Side-chain substitutions in a minibinder against a Treponema Hpt domain protein

The starting design is a 76-residue minibinder that lays its third helix against an Hpt domain protein from Treponema, while its first helix reaches a target loop. All structures and binding outcomes here come from computation, not measurement.

Target: MPRSILNTVSGLDMLSGDTELYETLVDSFFAENVNDKAHFASLAENATQDKGFVSFVHKTKGSAGQIGCEALYDAALALESVLRGKEAGNEAALTRVFFKIYDETFSALRQYRKRI

Starting design: SLIQEIKEAQYLSRIRRLVAGLQAGDDPDKLFAIIDKIMSDIENDPDVSDDFVSNQGFFLRTVKKHVKRKKAEAEQ

Modelled complex:
């Protein structure tokens, strides 16, 4: 399957169609991540020098996976693997991709919530 | 590992039953006890991956918040 910015069908299927719970998952994603994302995004490529960044990327991966943010999950997985030394890669480039997809993901989630 | 796969599958089964109970309208205090027990068991289990702990922790905290909100609405 193509990796989407937001796959609400997958997220809702896990919940047997409970849209209220899914909306709560979306709200929790914002509540747990919006301030940290703004902080680390303001550091841009210097974020990789902050000890808390790996933990933030790891947290993002877990919550993105639960709500169907497939592209963000993949970007977080790739970035975390390199930051932890498990894979070779360009930390600066992966960080730029991660924030770009994060912005797109927040935009998609805000659009989803406005339909309600 | 096989042990990790078995343990994570067992936790996911417990979580699916929790969600089914929520949808069936189970007592919120019963649901809180189940949520807290699953969270504690996962957090203290050395056989599950860090990714599993993080992922299910987010989900369980969210379900708990949802149950709290539903309980508060019913008590208005």
């Amino acid at each position: 399957m193509p990796r989407s910015i937001l796959n609400t069908v997958s997220g809702l299927d896990m919940l047997s169609g409970d849209t209220e719970l899914y909306e709560t998952l979306v709200d929790s994603f914002f509540a747990e991540n919006v301030n940290d994302k703004a902080h680390f995004a303001s550091l841009a490529e210097n974020a990789t020098q902050d000890k808390g960044f790996v933990s933030f990327v790891h947290k993002t991966k877990g919550s993105a996976g639960q709500i169907g943010c497939e592209a963000l999950y993949d970007a977080a997985l790739a970035l975390e693997s390199v930051l932890r030394g498990k894979e070779a890669g360009n930390e600066a480039a992966l960080t730029r991709v991660f924030f770009k997809i994060y912005d797109e993901t927040f935009s998609a989630l805000r659009q989803y919530r406005k339909r309600i | 590992s096989l042990i990790q796969e078995i343990k994570e599958a067992q936790y996911l089964s417990r979580i699916r039953r929790l969600v089914a109970g929520l949808q069936a309208g189970d007592d919120p205090d019963k649901l809180f006890a189940i949520i807290d027990k699953i969270m504690s068991d996962i957090e203290n289990d050395p056989d599950v991956s860090d990714d599993f702990v993080s992922n299910q922790g987010f989900f369980l905290r969210t379900v708990k918040k949802h149950v709290k909100r539903k309980k508060a609405e019913a008590e208005q």

Binder Phe58 sits among seven target residues, while Phe59, Thr62, Val63 and His66 together cover target Leu15, Leu21 and Leu25. Around them, binder Asp51, Arg61 and Lys70 form salt bridges with target Lys61, Glu32 and Glu20, respectively. Each variant is made from, and compared with, the best design so far, called the template.

1. Is p.Asp51Glu an upgrade? Binder Asp51 pairs with target Lys61 but lies near the like charge of Glu80. Result: No, more of a sidegrade in the prediction, and the template stays. The longer Glu51 gives up the salt bridge for a hydrogen bond to target Tyr73, and binder Asn55 gains a backbone hydrogen bond to target Gln66. Gains and losses plausibly cancel.

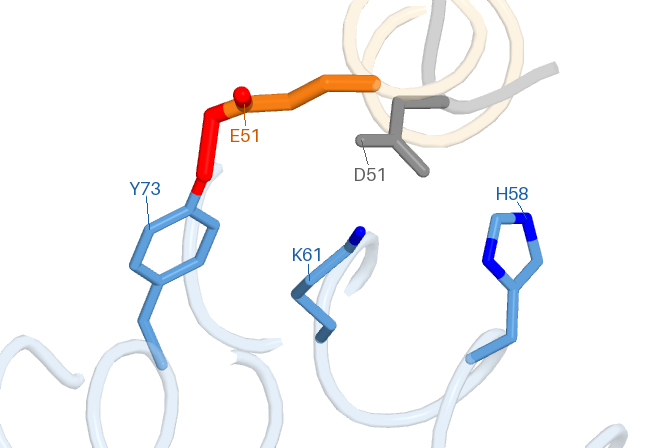
The p.Asp51Glu site, with the old side chain gray, the new one orange, and target His58, Lys61 and Tyr73 blue. These views use one predicted model apiece and draw its polar contacts as dashes; the discussion ignores those that don't recur across predictions.

2. Does the binder bind the target better with p.Lys65Gln? Binder Lys65, on helix 3, hydrogen-bonds to target Ser28. Result: No, predicted binding is about the same, so Lys65 stays. Glutamine makes the same bond, suggesting that it needs no positive charge. Elsewhere, binder Asp51 gains contact with target His58, while binder Glu73 comes near the like charge of target Glu20.

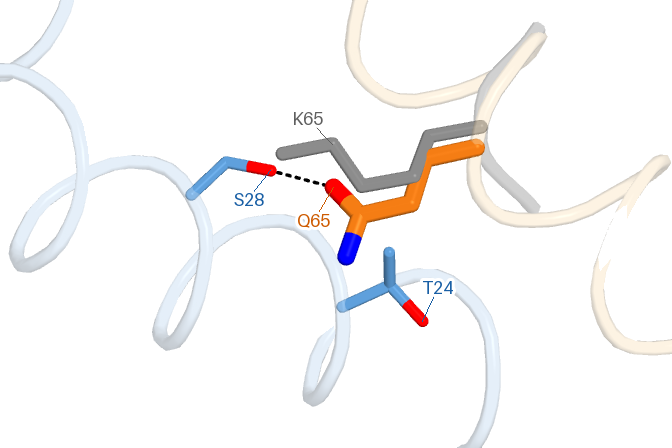
The p.Lys65Gln site with target Thr24 and Ser28.

3. Would the p.Phe58Tyr variant outcompete the template for the target? Binder Phe58 nestles among target Leu25, Ser28, Phe29, Glu32, Ser63, Gln66 and Ile67. Result: No, it is predicted to lose. The variant cannot be placed reliably on the target, so its contacts are unknown. The added hydroxyl may crowd the pocket or be buried without a partner.

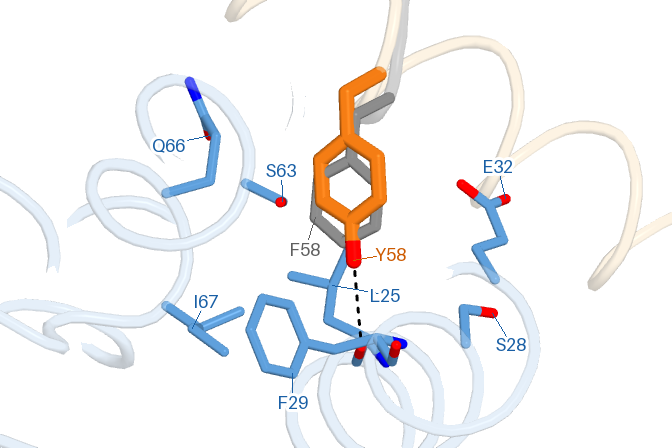
The p.Phe58Tyr site with target residues including Leu25, Phe29 and Ile67.

4. Does p.His66Phe cost us anything in binding to the target? Binder His66 rests against target Glu20 and Leu21 and hydrogen-bonds to Thr24. Result: No, it gains predicted binding and becomes the template. Phe66 packs against all three residues. A larger, nonpolar ring probably suits this surface well enough to outweigh the lost hydrogen bond, along with the lost contacts of binder Val63 with target Leu21 and binder Lys65 with target Ser28.

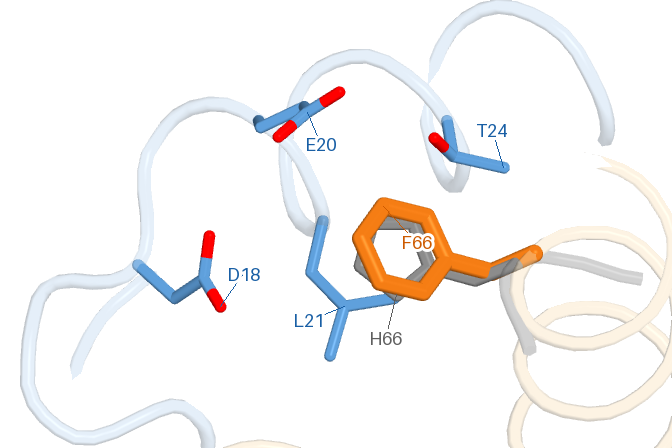
The p.His66Phe site with target Asp18, Glu20, Leu21 and Thr24.

5. Is p.Phe58Ala an upgrade? The ring of binder Phe58 occupies the pocket lined by target Leu25, Phe29 and Ile67. Result: No, a large predicted downgrade. No dependable binding arrangement emerges. Alanine offers only a methyl group, which would presumably leave this hydrophobic pocket mostly empty.

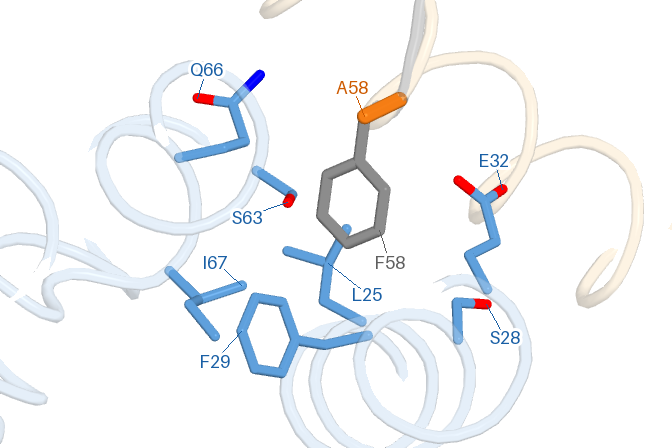
The p.Phe58Ala variant laid onto the template's pose, with target residues including Leu25, Phe29 and Ile67.

6. Does the binder bind the target better with p.Phe66Val? Binder Phe66 covers target Glu20, Leu21 and Thr24. Result: No, modelled binding is worse, and Phe66 stays. Val66 reaches only Thr24. Being nonpolar is apparently not enough here, and the side chain also needs the reach to span the patch.

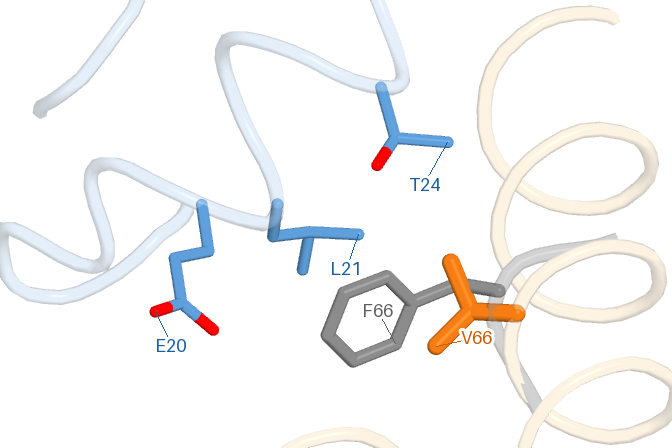
The p.Phe66Val site with target Glu20, Leu21 and Thr24.

7. Would the p.Phe58Ile variant outcompete the template? Binder Phe58 spans its pocket from target Leu25 and Phe29 to Gln66 and Ile67. Result: No, it is expected to lose by a wide margin. Its placement is too uncertain to assign contacts. Isoleucine is hydrophobic but shorter and branched; taken with tyrosine and alanine, this suggests that the pocket prefers a flat ring with no polar tip.

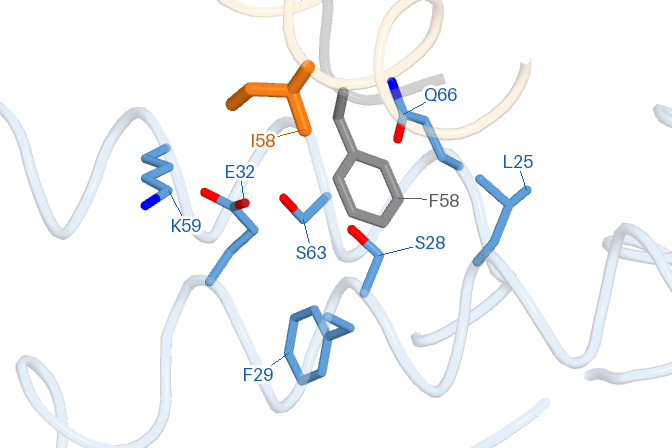
The p.Phe58Ile site with target residues including Leu25, Phe29 and Gln66.

8. Does p.Thr62Ser cost us anything in binding? Binder Thr62 touches target Thr24, Leu25 and Ser28, and hydrogen-bonds to Ser28. Result: No, it gains computed binding and is carried forward. Ser62 keeps the hydrogen bond but packs only against Leu25, while binder Asp50 gains a backbone hydrogen bond to target His58. Reduced packing does not readily explain a gain, though dropping the methyl group may let the helix settle more comfortably.

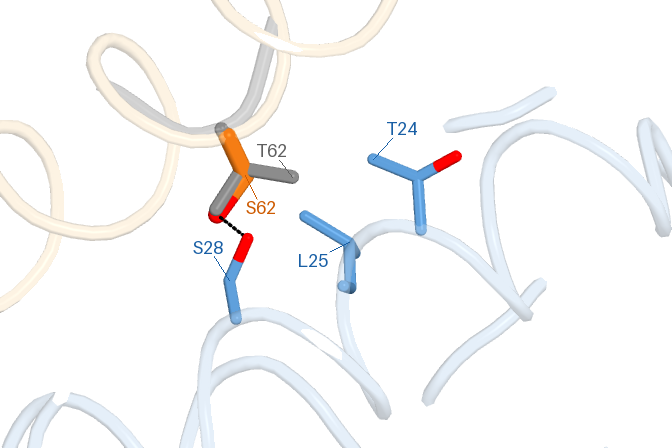
The p.Thr62Ser site with target Thr24, Leu25 and Ser28.

9. Is p.Phe59Leu an upgrade? In the template, binder Phe59 lies against target Met14, Leu15 and Leu25. Result: Yes, a predicted upgrade, and the new template. Leu59 touches target Leu25 and Gln66. Binder Leu12 and Val19 now meet target Met14 and Leu15, respectively, and binder Gln56 hydrogen-bonds to target Gln66. The smaller side chain may make room for helix 1 to close against the target loop.

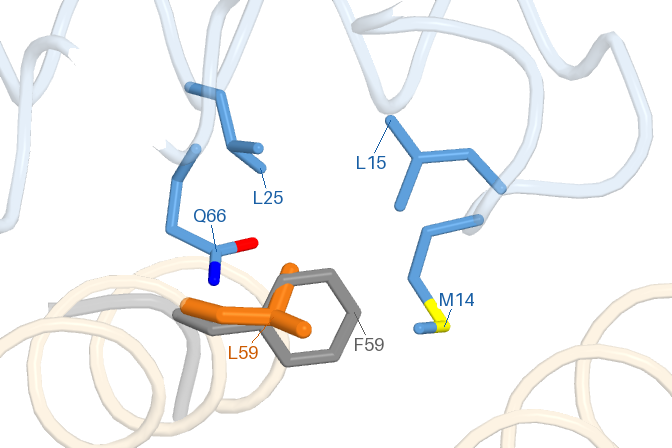
The p.Phe59Leu site with target Met14, Leu15, Leu25 and Gln66.

10. Does the binder bind the target better with p.Ser54Ala? Binder Ser54 leans on target His58. Result: No, about the same in the model, so Ser54 stays. Alanine keeps that contact, although the bond from binder Gln56 to target Gln66 disappears. The serine hydroxyl seems to contribute little.

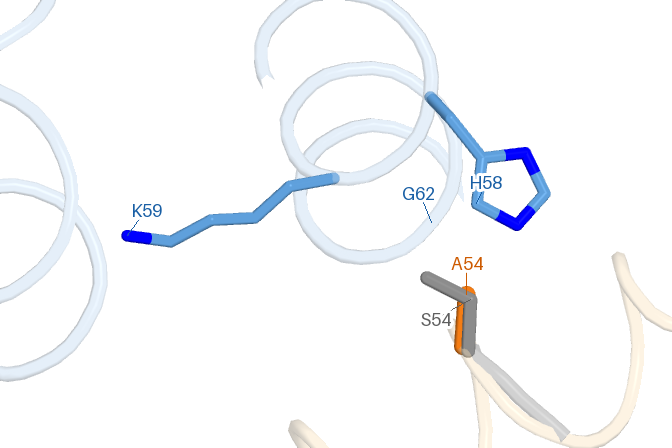
The p.Ser54Ala site with target His58, Lys59 and Gly62.

11. Would the p.Asp51Gly variant outcompete the template? Binder Asp51 forms its salt bridge with target Lys61, close to Glu80. Result: No, the prediction is that it would lose. Gly51 makes no lasting contact with the target. Glutamate found another polar partner, whereas glycine replaces the bridge with nothing, and its flexibility may also loosen helix 3.

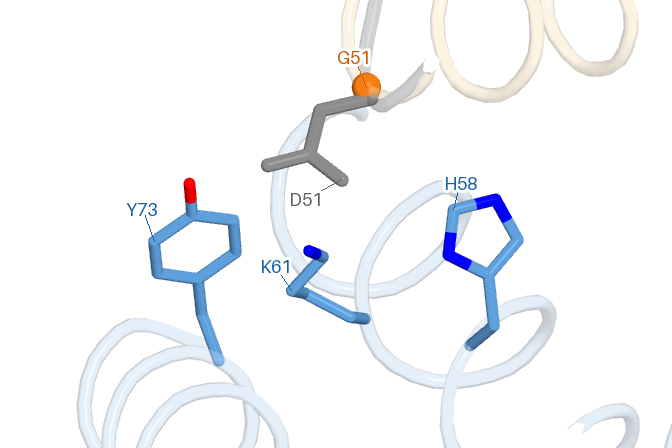
The p.Asp51Gly site with target His58, Lys61 and Tyr73.

12. Does p.Asn55His cost us anything in binding? Binder Asn55 sits against target Gly62 and Gln66. Result: No cost; predicted binding holds, and the template is unchanged. His55 packs against target Gly65 and Gln66 and makes a backbone hydrogen bond to the latter. It leaves Gly62, however, and binder Gln56 loses its bond to target Gln66, so the exchange looks even.

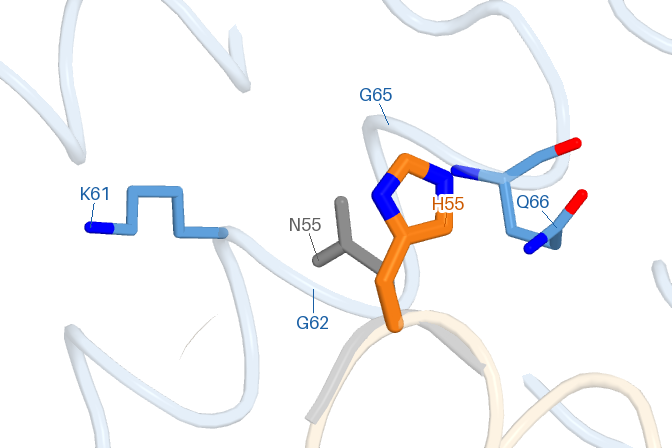
The p.Asn55His site with target Lys61, Gly62, Gly65 and Gln66.

13. Is p.Arg69Ile an upgrade? Binder Arg69, late in helix 3, forms a salt bridge with target Glu20 and a hydrogen bond with Thr24. Result: No, a computed sidegrade, and Arg69 stays. Ile69 has no persistent target contact. The lost interactions may be worth little because water competes for them at the edge of the interface.

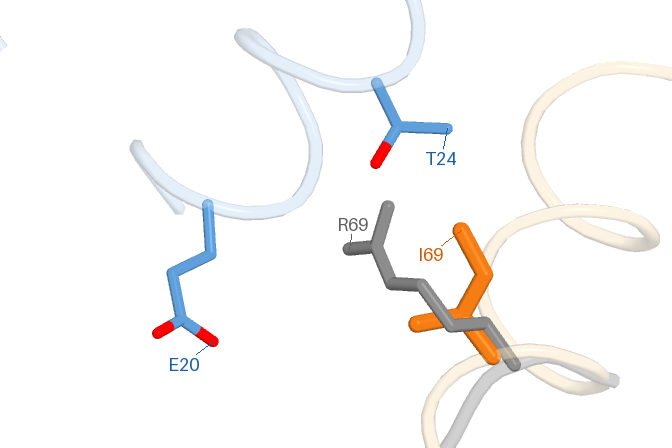
The p.Arg69Ile site with target Glu20 and Thr24.

14. Does the binder bind the target better with p.Asn55Gln? Binder Asn55 touches target Gly62 and Gln66, and glutamine is one methylene longer. Result: Yes, predicted binding is better, and this becomes the template. Gln55 keeps both contacts, adds target Gly65 and makes a backbone hydrogen bond to Gln66, while binder Gln56 loses its bond to that residue. Glycines leave the target helix exposed, and covering both, as neither asparagine nor histidine does, may account for the gain.

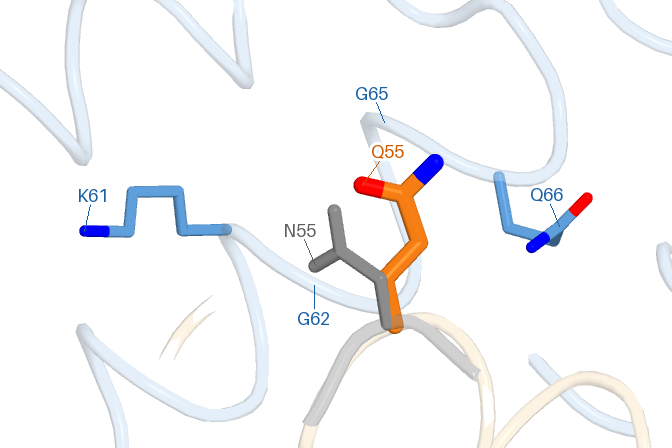
The p.Asn55Gln site with target Lys61, Gly62, Gly65 and Gln66.

15. Would the p.Asp50Thr variant outcompete the template? Binder Asp50 only grazes target His58. Result: Plausibly not; they look evenly matched in the model, and Asp50 stays. Thr50 makes a backbone hydrogen bond to His58. Aspartate made such a bond in an earlier template, so the choice between these side chains probably matters little.

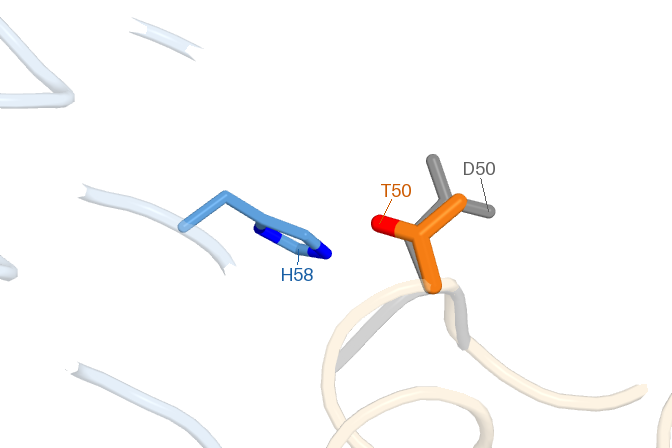
The p.Asp50Thr site with target His58.

16. Does p.Arg16Leu cost us anything in binding? Binder Arg16, on helix 1, forms a salt bridge with target Asp13 and lies against Met14. Result: Yes, predicted binding weakens, so Arg16 stays. Leu16 keeps no steady hold on the target, and binder Gln55 loses touch with target Gly65. Arginine likely fits because it supplies both a charge for the aspartate and a long stem for the methionine.

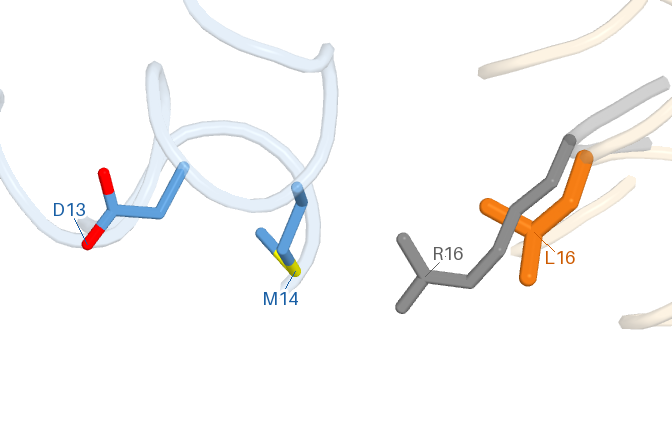
The p.Arg16Leu site with target Asp13 and Met14.

The best design in this series is variant 14, which carries p.Asn55Gln + p.Phe59Leu + p.Thr62Ser + p.His66Phe. It is predicted to bind far better than the starting design, and its interface is modelled with confidence.

Final design: SLIQEIKEAQYLSRIRRLVAGLQAGDDPDKLFAIIDKIMSDIENDPDVSDDFVSQQGFLLRSVKKFVKRKKAEAEQ

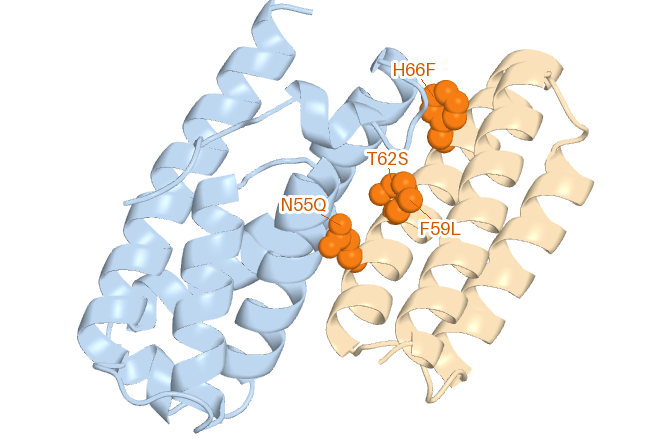
The final complex, with the target pale blue, the binder pale orange, and side chains that differ from the start as orange spheres.

Against this target, the predictions favor a third helix anchored by binder Phe58 in the pocket around target Leu25, Phe29 and Ile67. They also favor a broad nonpolar ring at binder position 66, over target Glu20, Leu21 and Thr24, and a glutamine at position 55, across target Gly62, Gly65 and Gln66. Beside target Leu25, smaller binder residues do better: leucine at 59, and serine at 62, which keeps the hydrogen bond to target Ser28.

Around this core, the predictions favor arginine at binder position 16 for target Asp13 and Met14, and an acidic residue at position 51 that can reach target Lys61 or Tyr73. Binder positions 50, 54, 65 and 69 each tolerate the one alternative tried. The changes to avoid, by these predictions, are replacing Phe58 (even with tyrosine), shrinking Phe66 to valine, and giving up the charged contacts through glycine at 51 or leucine at 16.